User: What is the target, and where does the binder sit on it? These are the starting sequences.

Target: MKFLRQCTTLLVASTAILSAKANLLSISEAEINEYLSTKLSEKVPLQDKVGVPQLFELDYNLHSLTSQIGRTDEKKVAISGVIDGILKARGKKYDASIQLNMDTTPYYDPEKGALFLKDVRLLNWSATPAKYQSELQMFLPMLADGLASFLNATPVYTLDETQMKEAMVKKFGKAIIVENGSIKLEASIF

Binder: NMSESERIREELAASFRRDQAATADRIADAIRRALESGGSEEQDVEAVTLALQYLLYDLTYHPAKA

Predicted structure:
């Protein structure tokens, strides 16, 4: 779940910023994008190798991660990124790149103390070089639907009640609210 | 004792791992065909496209990876 962990790290970073600033219940789009560009690589591998031994190796690099927070009437979080891939197999080497643009609605369940990504959608995508685009035409939307179903059932973060700051969030937090340019935590004592 | 959402999550993850494994087998076959034919553009496109599918499955549904 590297992509899910990347999404989780974004939302956990938002929670951590709220915890580090005890009187702040919000994080701006600029703060989220600064985290994506400077800190996310410390939490999740944006470059790695995957594949099947003796069959193929695929080196990937996930980069150009950005977000737009609440910029649409639906007040969703949009995330975009680029995945570069190098396929190596039996002496052949191929390069391809996929640009992805997705959105979601973060949802906090106060009874579970858990954060979910709801209503995940693939907004658009493209492959470079373009010759790979037609073969991915059915796959990417189908994968996105499966991802949406998986994320709907899978918390991306669960508060650790043994941590004082997170126990307070569980006790008083009600909801995550996406506004134009920021994400806020609604709490029962405010 | 497993919640409904945990059961659904595990079923979806298992389904995606099966699809990823099937994609890996198809990549191996596509590469073999490309080598046998001297590497046509159509066969190269097939191999690369399947490798991108494998990557996207791995990035999306590998719960044991960091």
């Amino acid at each position: 779940m590297k992509f899910l962990r990347q999404c989780t790290t974004l939302l956990v970073a938002s929670t951590a910023i709220l915890s580090a600033k005890a009187n702040l219940l919000s994080i701006s789009e600029a703060e989220i994008n600064e985290y994506l560009s400077t800190k996310l690589s410390e939490k999740v591998p944006l470059q790695d190798k995957v594949g099947v031994p003796q069959l193929f190796e695929l080196d990937y690099n996930l980069h150009s991660l950005t977000s737009q927070i609440g910029r649409t009437d639906e007040k969703k979080v949009a995330i975009s990124g680029v995945i570069d891939g190098i396929l190596k197999a039996r002496g052949k080497k191929y390069d391809a790149s996929i640009q992805l643009n997705m959105d979601t609605t973060p949802y906090y369940d106060p009874e579970k103390g858990a954060l979910f990504l709801k209503d995940v959608r693939l907004l658009n995508w493209s492959a470079t070089p373009a010759k790979y685009q037609s073969e991915l035409q059915m796959f990417l939307p189908m994968l996105a639907d499966g991802l949406a179903s998986f994320l709907n059932a899978t918390p991306v973060y669960t508060l650790d009640e043994t941590q004082m700051k997170e126990a307070m969030v569980k006790k008083f937090g009600k909801a995550i609210i996406v506004e134009n340019g920021s994400i806020k935590l609604e709490a029962s004592i405010f | 004792n497993m919640s409904e959402s945990e059961r659904i999550r595990e079923e979806l993850a298992a389904s995606f791992r099966r699809d990823q494994a099937a994609t890996a087998d198809r990549i191996a076959d596509a590469i073999r065909r490309a080598l046998e034919s001297g590497g046509s553009e159509e066969q190269d496109v097939e191999a690369v496209t399947l490798a991108l599918q494998y990557l996207l499955y791995d990035l999306t549904y590998h719960p044991a990876k960091a």

Reply: The target is a DUF1439 domain-containing protein from Pasteurellaceae. Its site is a largely hydrophobic surface formed by strands carrying V50, F56, Y60, L87 and Y94 and helices carrying Y132, F139, L143 and F150, with the basic R90, K92 and K131 toward one end. The binder is a 66-residue minibinder whose two helices both meet this surface, followed by a short tail. The structures and the changes in binding described here all come from computation, not from measurement. Each design is compared with the template, meaning the best design so far.

User: What does D58F do to the starting binder?

Reply: Predicted binding is about the same. In the binder's second helix, D58 only grazes target K2 and V50, while phenylalanine rests against V50. Binder F16, L52 and L55 also gain hydrophobic contacts, and L59 loses target K2. The added contact brings no clear benefit, so the starting design remains the template.

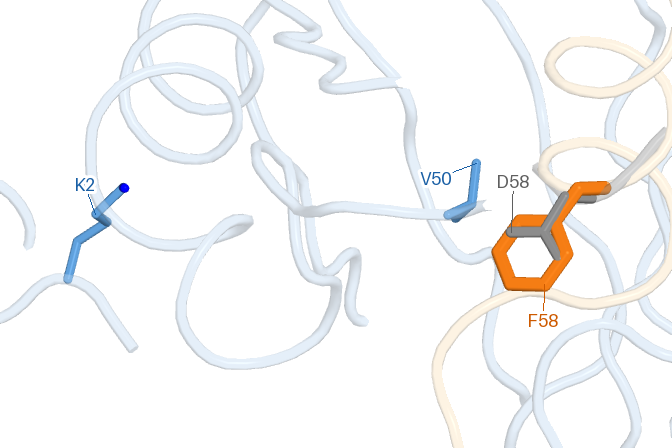
D58F is shown near target K2 and V50, with the old side chain gray, the new one orange and the target's residues blue. These views use one predicted model apiece and draw its polar contacts as dashes; a bond that most other predictions lack is treated as absent in the text.

User: What about I31A with Y54L?

Reply: The modelled interaction gets weaker. In the template, I31 in the first helix touches target A89, and Y54 in the second lies against target V50, G51 and F56. The variant cannot be placed reliably, so its contacts are unknown. Both edits shrink a side chain facing the target, which may leave gaps, but their effects cannot be separated. Neither is kept.

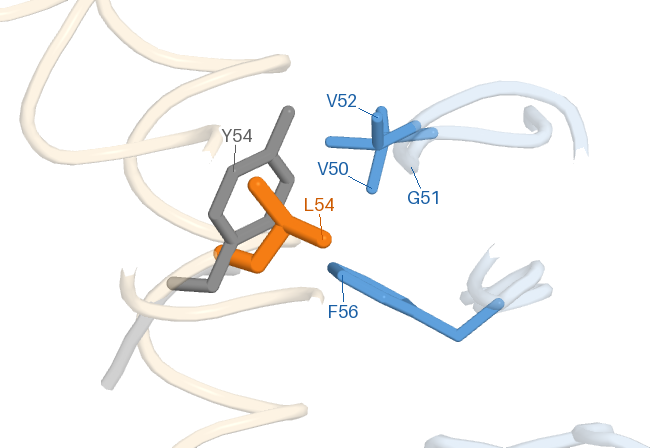
Y54L is laid onto the template's pose beside target V50, G51, V52 and F56.

User: How does L35N fare?

Reply: Predicted binding is stronger. L35, in the binder's first helix, leans against target R90. Asparagine keeps that contact and adds a hydrogen bond to it, and binder A34 now reaches R90 too, although Y61 in the tail loses a hydrogen bond to the backbone of target L143. An amide probably suits this polar loop residue better than a side chain unable to hydrogen bond. This design becomes the template.

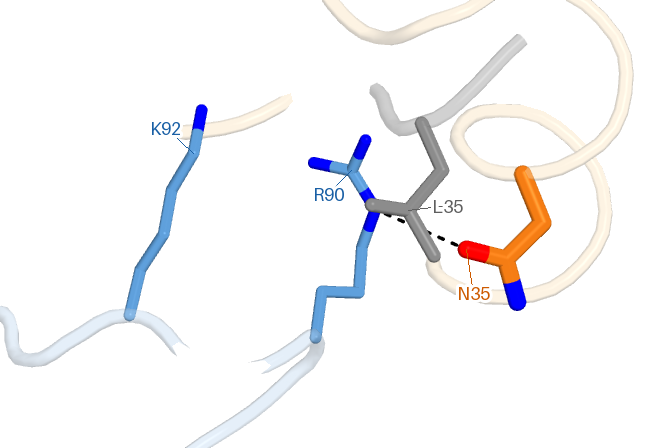
L35N is shown with target R90 and K92.

User: And L12Y together with D58H?

Reply: This pair strengthens the modelled interaction. In the first helix, tyrosine touches target S149 and F150, as leucine does. Histidine keeps the contact that D58 has with target V50 in this template and extends to target Y60. Elsewhere, binder L55 gains target I83, while binder F16 and Y61 lose target G146 and F150 respectively. Each new ring has an aromatic neighbour, which may help, but neither edit can take the credit alone. Both join N35 in the template.

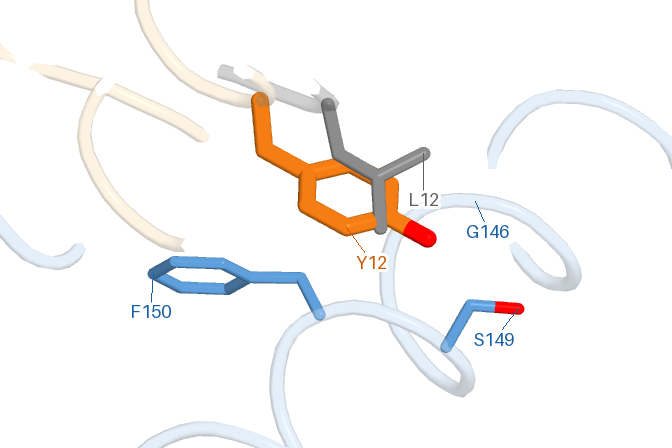
L12Y is shown beside target G146, S149 and F150.

User: What happens with A24L and A64E?

Reply: Predicted binding is weaker. A24 in the first helix hardly reaches target V52 and L55, whereas leucine sits against V52 and F56. In the tail, glutamate keeps alanine's contact with target R5 and adds a salt bridge. However, binder Y54 loses target G51 and F56, and binder T60 loses target L143. The leucine might compete with Y54 for F56, though the paired edits leave that uncertain. The template stays.

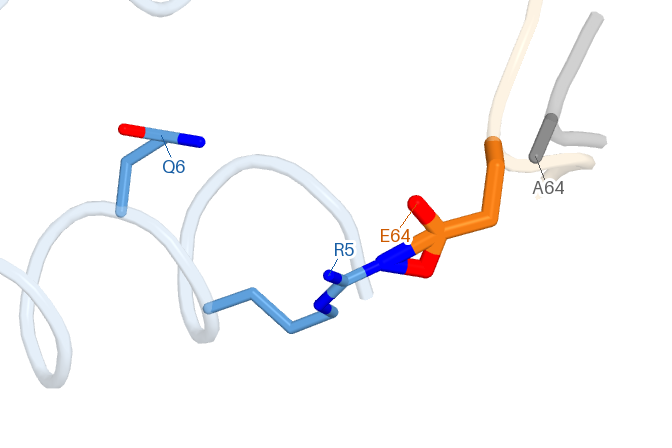
A64E is shown with target R5 and Q6.

User: What about E41R with H58Y?

Reply: The modelled interaction gets much weaker. E41, early in the second helix, forms a salt bridge with target K131, while arginine finds no lasting partner. Tyrosine at 58 touches target V50 and Y60 just as histidine does, and binder A34 loses target R90. Reversing a charge beside a lysine is a plausible cause, but the larger ring could also contribute. Both edits are dropped.

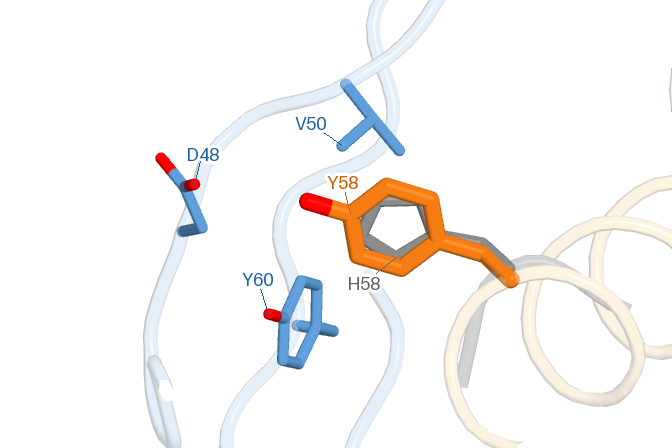
H58Y is shown among target D48, V50 and Y60.

User: How do E41Q and Y54D do together?

Reply: Predicted binding is far weaker, and the variant has no dependable placement. Glutamine lacks the charge that E41 pairs with target K131. Aspartate replaces the ring covering target V50, G51 and F56 with a small charged group, which is generally costly to bury. Either could matter, and neither is carried forward.

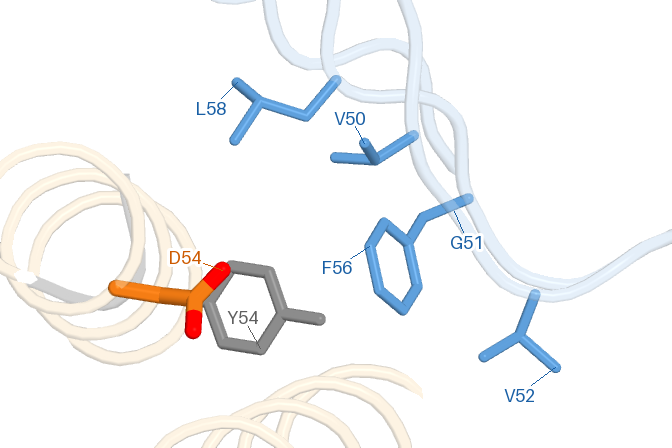
Y54D is shown with target V50, G51, V52, F56 and L58.

User: And T49Y alone?

Reply: It makes the modelled interaction much weaker. T49 in the second helix fits against target Y132 and E135. With tyrosine there, the binder's position is too uncertain to read contacts from. The likely inference is that a large ring has no room against this target helix. The template keeps threonine.

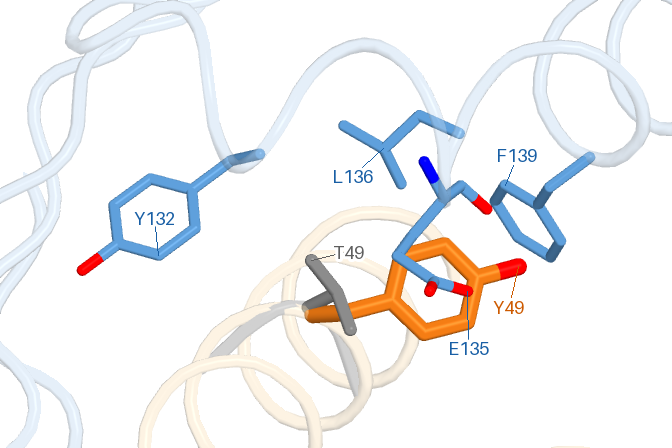
T49Y is overlaid on the template's pose near target Y132, E135, L136 and F139.

User: What does V48W do?

Reply: Predicted binding is much weaker. V48 in the second helix nestles against target Y94 and Y132. Tryptophan keeps both and also reaches target L58, G85, I86, L87, D95 and A96, while binder N35 and L55 lose their packing with target R90 and I83 respectively. Touching more of the target need not mean fitting it better: the bulky ring probably crowds the strands and unsettles the packing elsewhere. Valine stays.

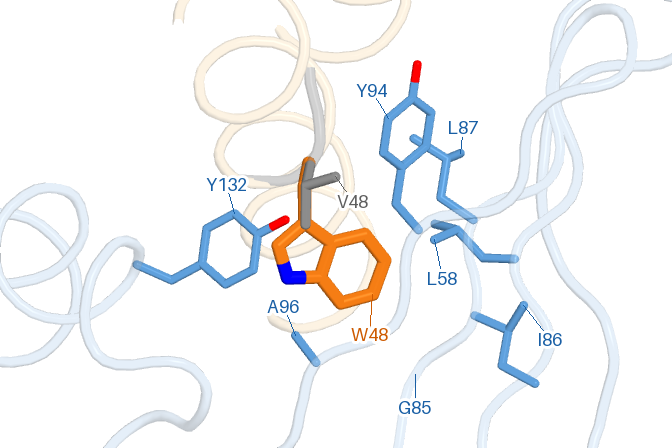
V48W is shown amid target L58, G85, I86, L87, Y94, A96 and Y132.

User: What about D44R?

Reply: The modelled interaction becomes far weaker. D44 in the second helix makes a salt bridge with target R90, and both touches and hydrogen bonds to target Y94. Arginine still touches Y94 but makes neither polar interaction, and binder A34 loses R90. A positive charge near target R90 and K92 probably adds repulsion to those losses. The edit is not kept.

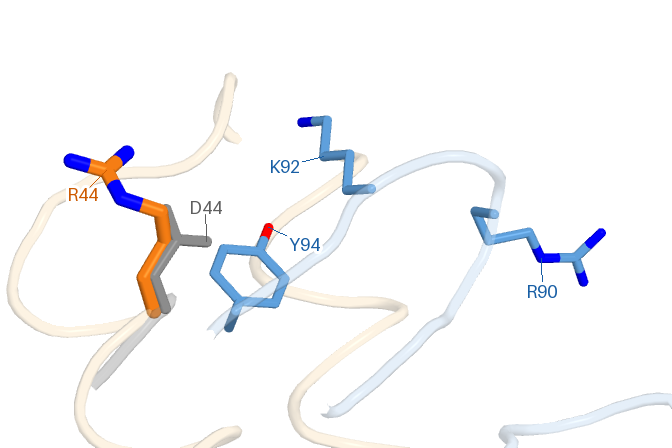
D44R is shown with target R90, K92 and Y94.

User: How does Y12Q compare with the template?

Reply: Predicted binding is weaker. Binder Y12 lies across target S149 and F150, while glutamine retains only F150. Farther away, target R90 loses its contact with binder A34 and its salt bridge with D44. A broad ring seems to cover this helix surface better than a flexible amide, so Y12 stays.

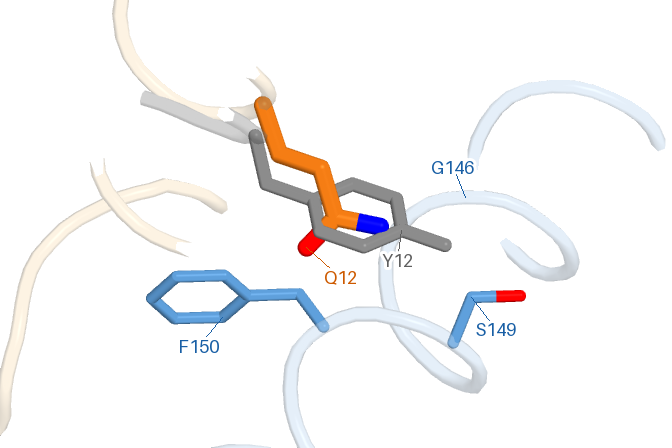
Y12Q is shown next to target G146, S149 and F150.

User: What comes of I27F with E41H?

Reply: The result is a much weaker modelled interaction. In the template, I27 in the first helix meets target F56, and E41 pairs with target K131. No trustworthy arrangement emerges for the variant. Phenylalanine may crowd F56, and a mostly neutral histidine would be a poor partner for lysine, but the blame cannot be divided. The template is unchanged.

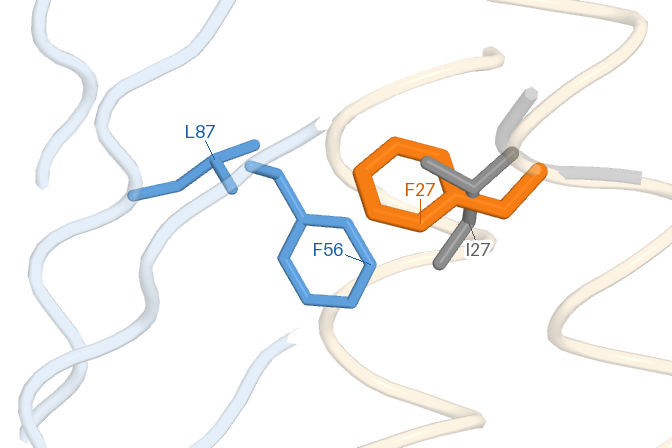
I27F is shown with target F56 and L87.

User: And D44Y with Y61L?

Reply: Predicted binding weakens. Tyrosine at 44 rests against target L87 and Y94, giving up aspartate's salt bridge to R90 and hydrogen bond to Y94. Binder I31 and A34 also lose R90. In the tail, Y61 only brushes target Q6, while L61 makes a backbone hydrogen bond with target M1. The new contacts may not repay the lost polar ones, though the tail edit's share is unknown. Neither edit is kept.

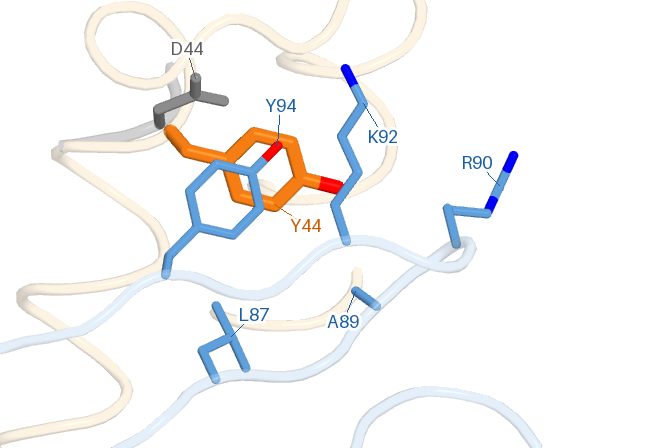
D44Y is shown among target L87, A89, R90, K92 and Y94.

User: What about H58D with H62A?

Reply: The modelled interaction gets weaker. Aspartate at 58 keeps target V50 and forms a salt bridge with target K2, but lacks histidine's contact with target Y60, and binder L55 loses target I83. Tail position 62 hardly meets the target either way, skimming Q6 as histidine and K2 as alanine. This is consistent with H58 being useful, without isolating it. Both histidines stay.

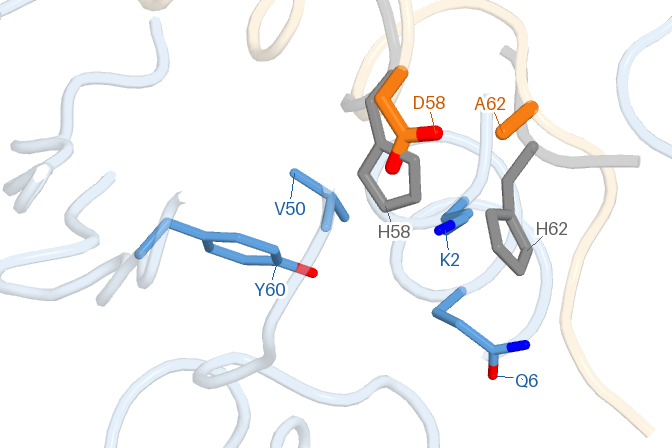
H58D and H62A are shown with target K2, Q6, V50 and Y60.

User: What does D44Q do?

Reply: Predicted binding is weaker. Glutamine still touches target Y94, but aspartate's hydrogen bond to it and salt bridge to target R90 disappear, as does binder A34's contact with R90. Since even a neutral polar substitute falls short, the short acidic side chain appears to be what this spot prefers. D44 stays.

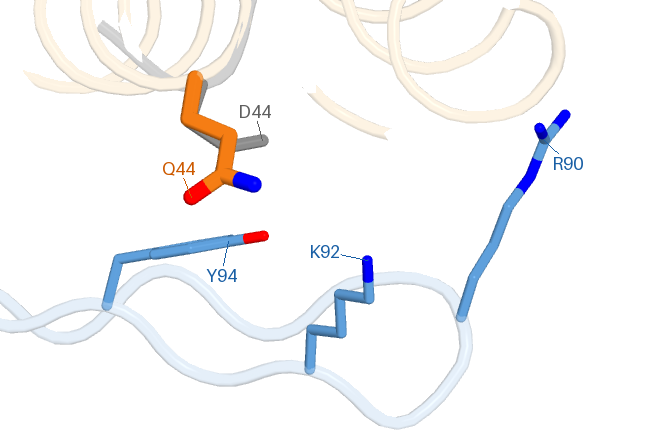
D44Q is shown beside target R90, K92 and Y94.

User: How does A47I fare?

Reply: The modelled interaction gets stronger. A47 in the second helix only skims target L87, and isoleucine is likewise in faint contact with L87 and R90, so its own contacts explain little. Around it, binder V48 gains target L87, A34 gains a backbone hydrogen bond to R90, and the more distant S5 reaches target P155, while N35 and L55 lose some packing. The larger side chain may subtly reseat the binder. The edit enters the template.

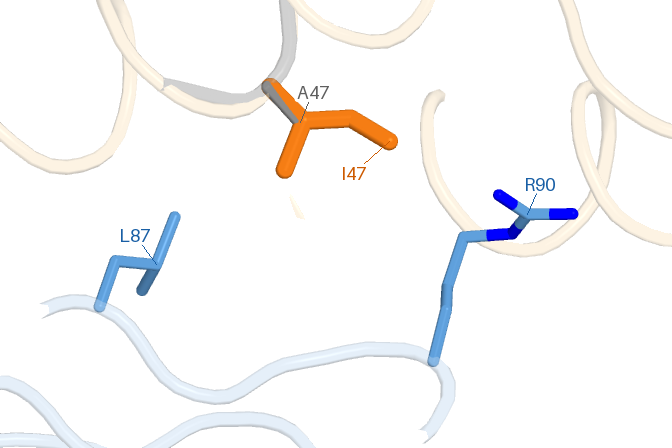
A47I is shown with target L87 and R90.

User: Which design is best overall?

Reply: It is the one carrying L12Y, L35N, A47I and D58H. Its predicted binding is far stronger than that of the start, and its interface is modelled with confidence.

Its sequence is: NMSESERIREEYAASFRRDQAATADRIADAIRRANESGGSEEQDVEIVTLALQYLLYHLTYHPAKA

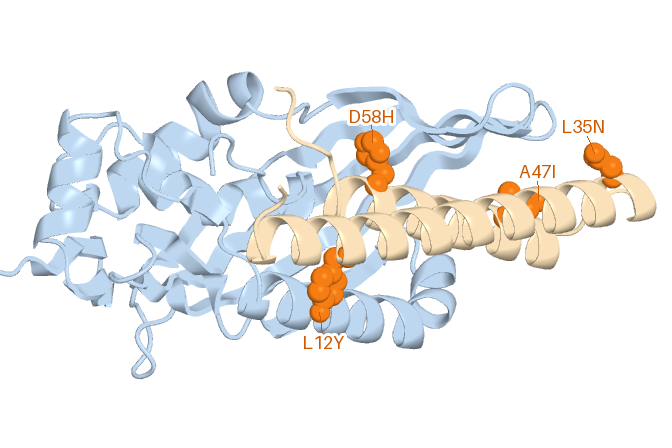
The whole final complex is shown with the target pale blue, the binder pale orange and the side chains that differ from the start as orange spheres.

User: What does this target want from a binder?

Reply: The predictions favor a closely fitted, mostly hydrophobic second helix. Binder V48 and T49 sit against target Y132 and seem to need compact side chains, while position 47 does better with isoleucine than alanine. Binder L52, L55, L56 and L59 line the hydrophobic surface, though no edit tests them. The best design also has Y54 over target V50 and F56, H58 beside target Y60, and aliphatic I27 and I31, but the support for these comes from paired edits.

At the basic end of the site, the predictions favor acidic and hydrogen-bonding partners: binder D44 for target R90, K92 and Y94, N35 for R90 and, less certainly, E41 for K131. Against target F150, they prefer tyrosine to glutamine at binder position 12.

They disfavor large rings at 48 and 49, and losing the acid at 44, especially to a positive charge. Paired edits also suggest avoiding a smaller or charged residue at 54 and the loss of the acid at 41.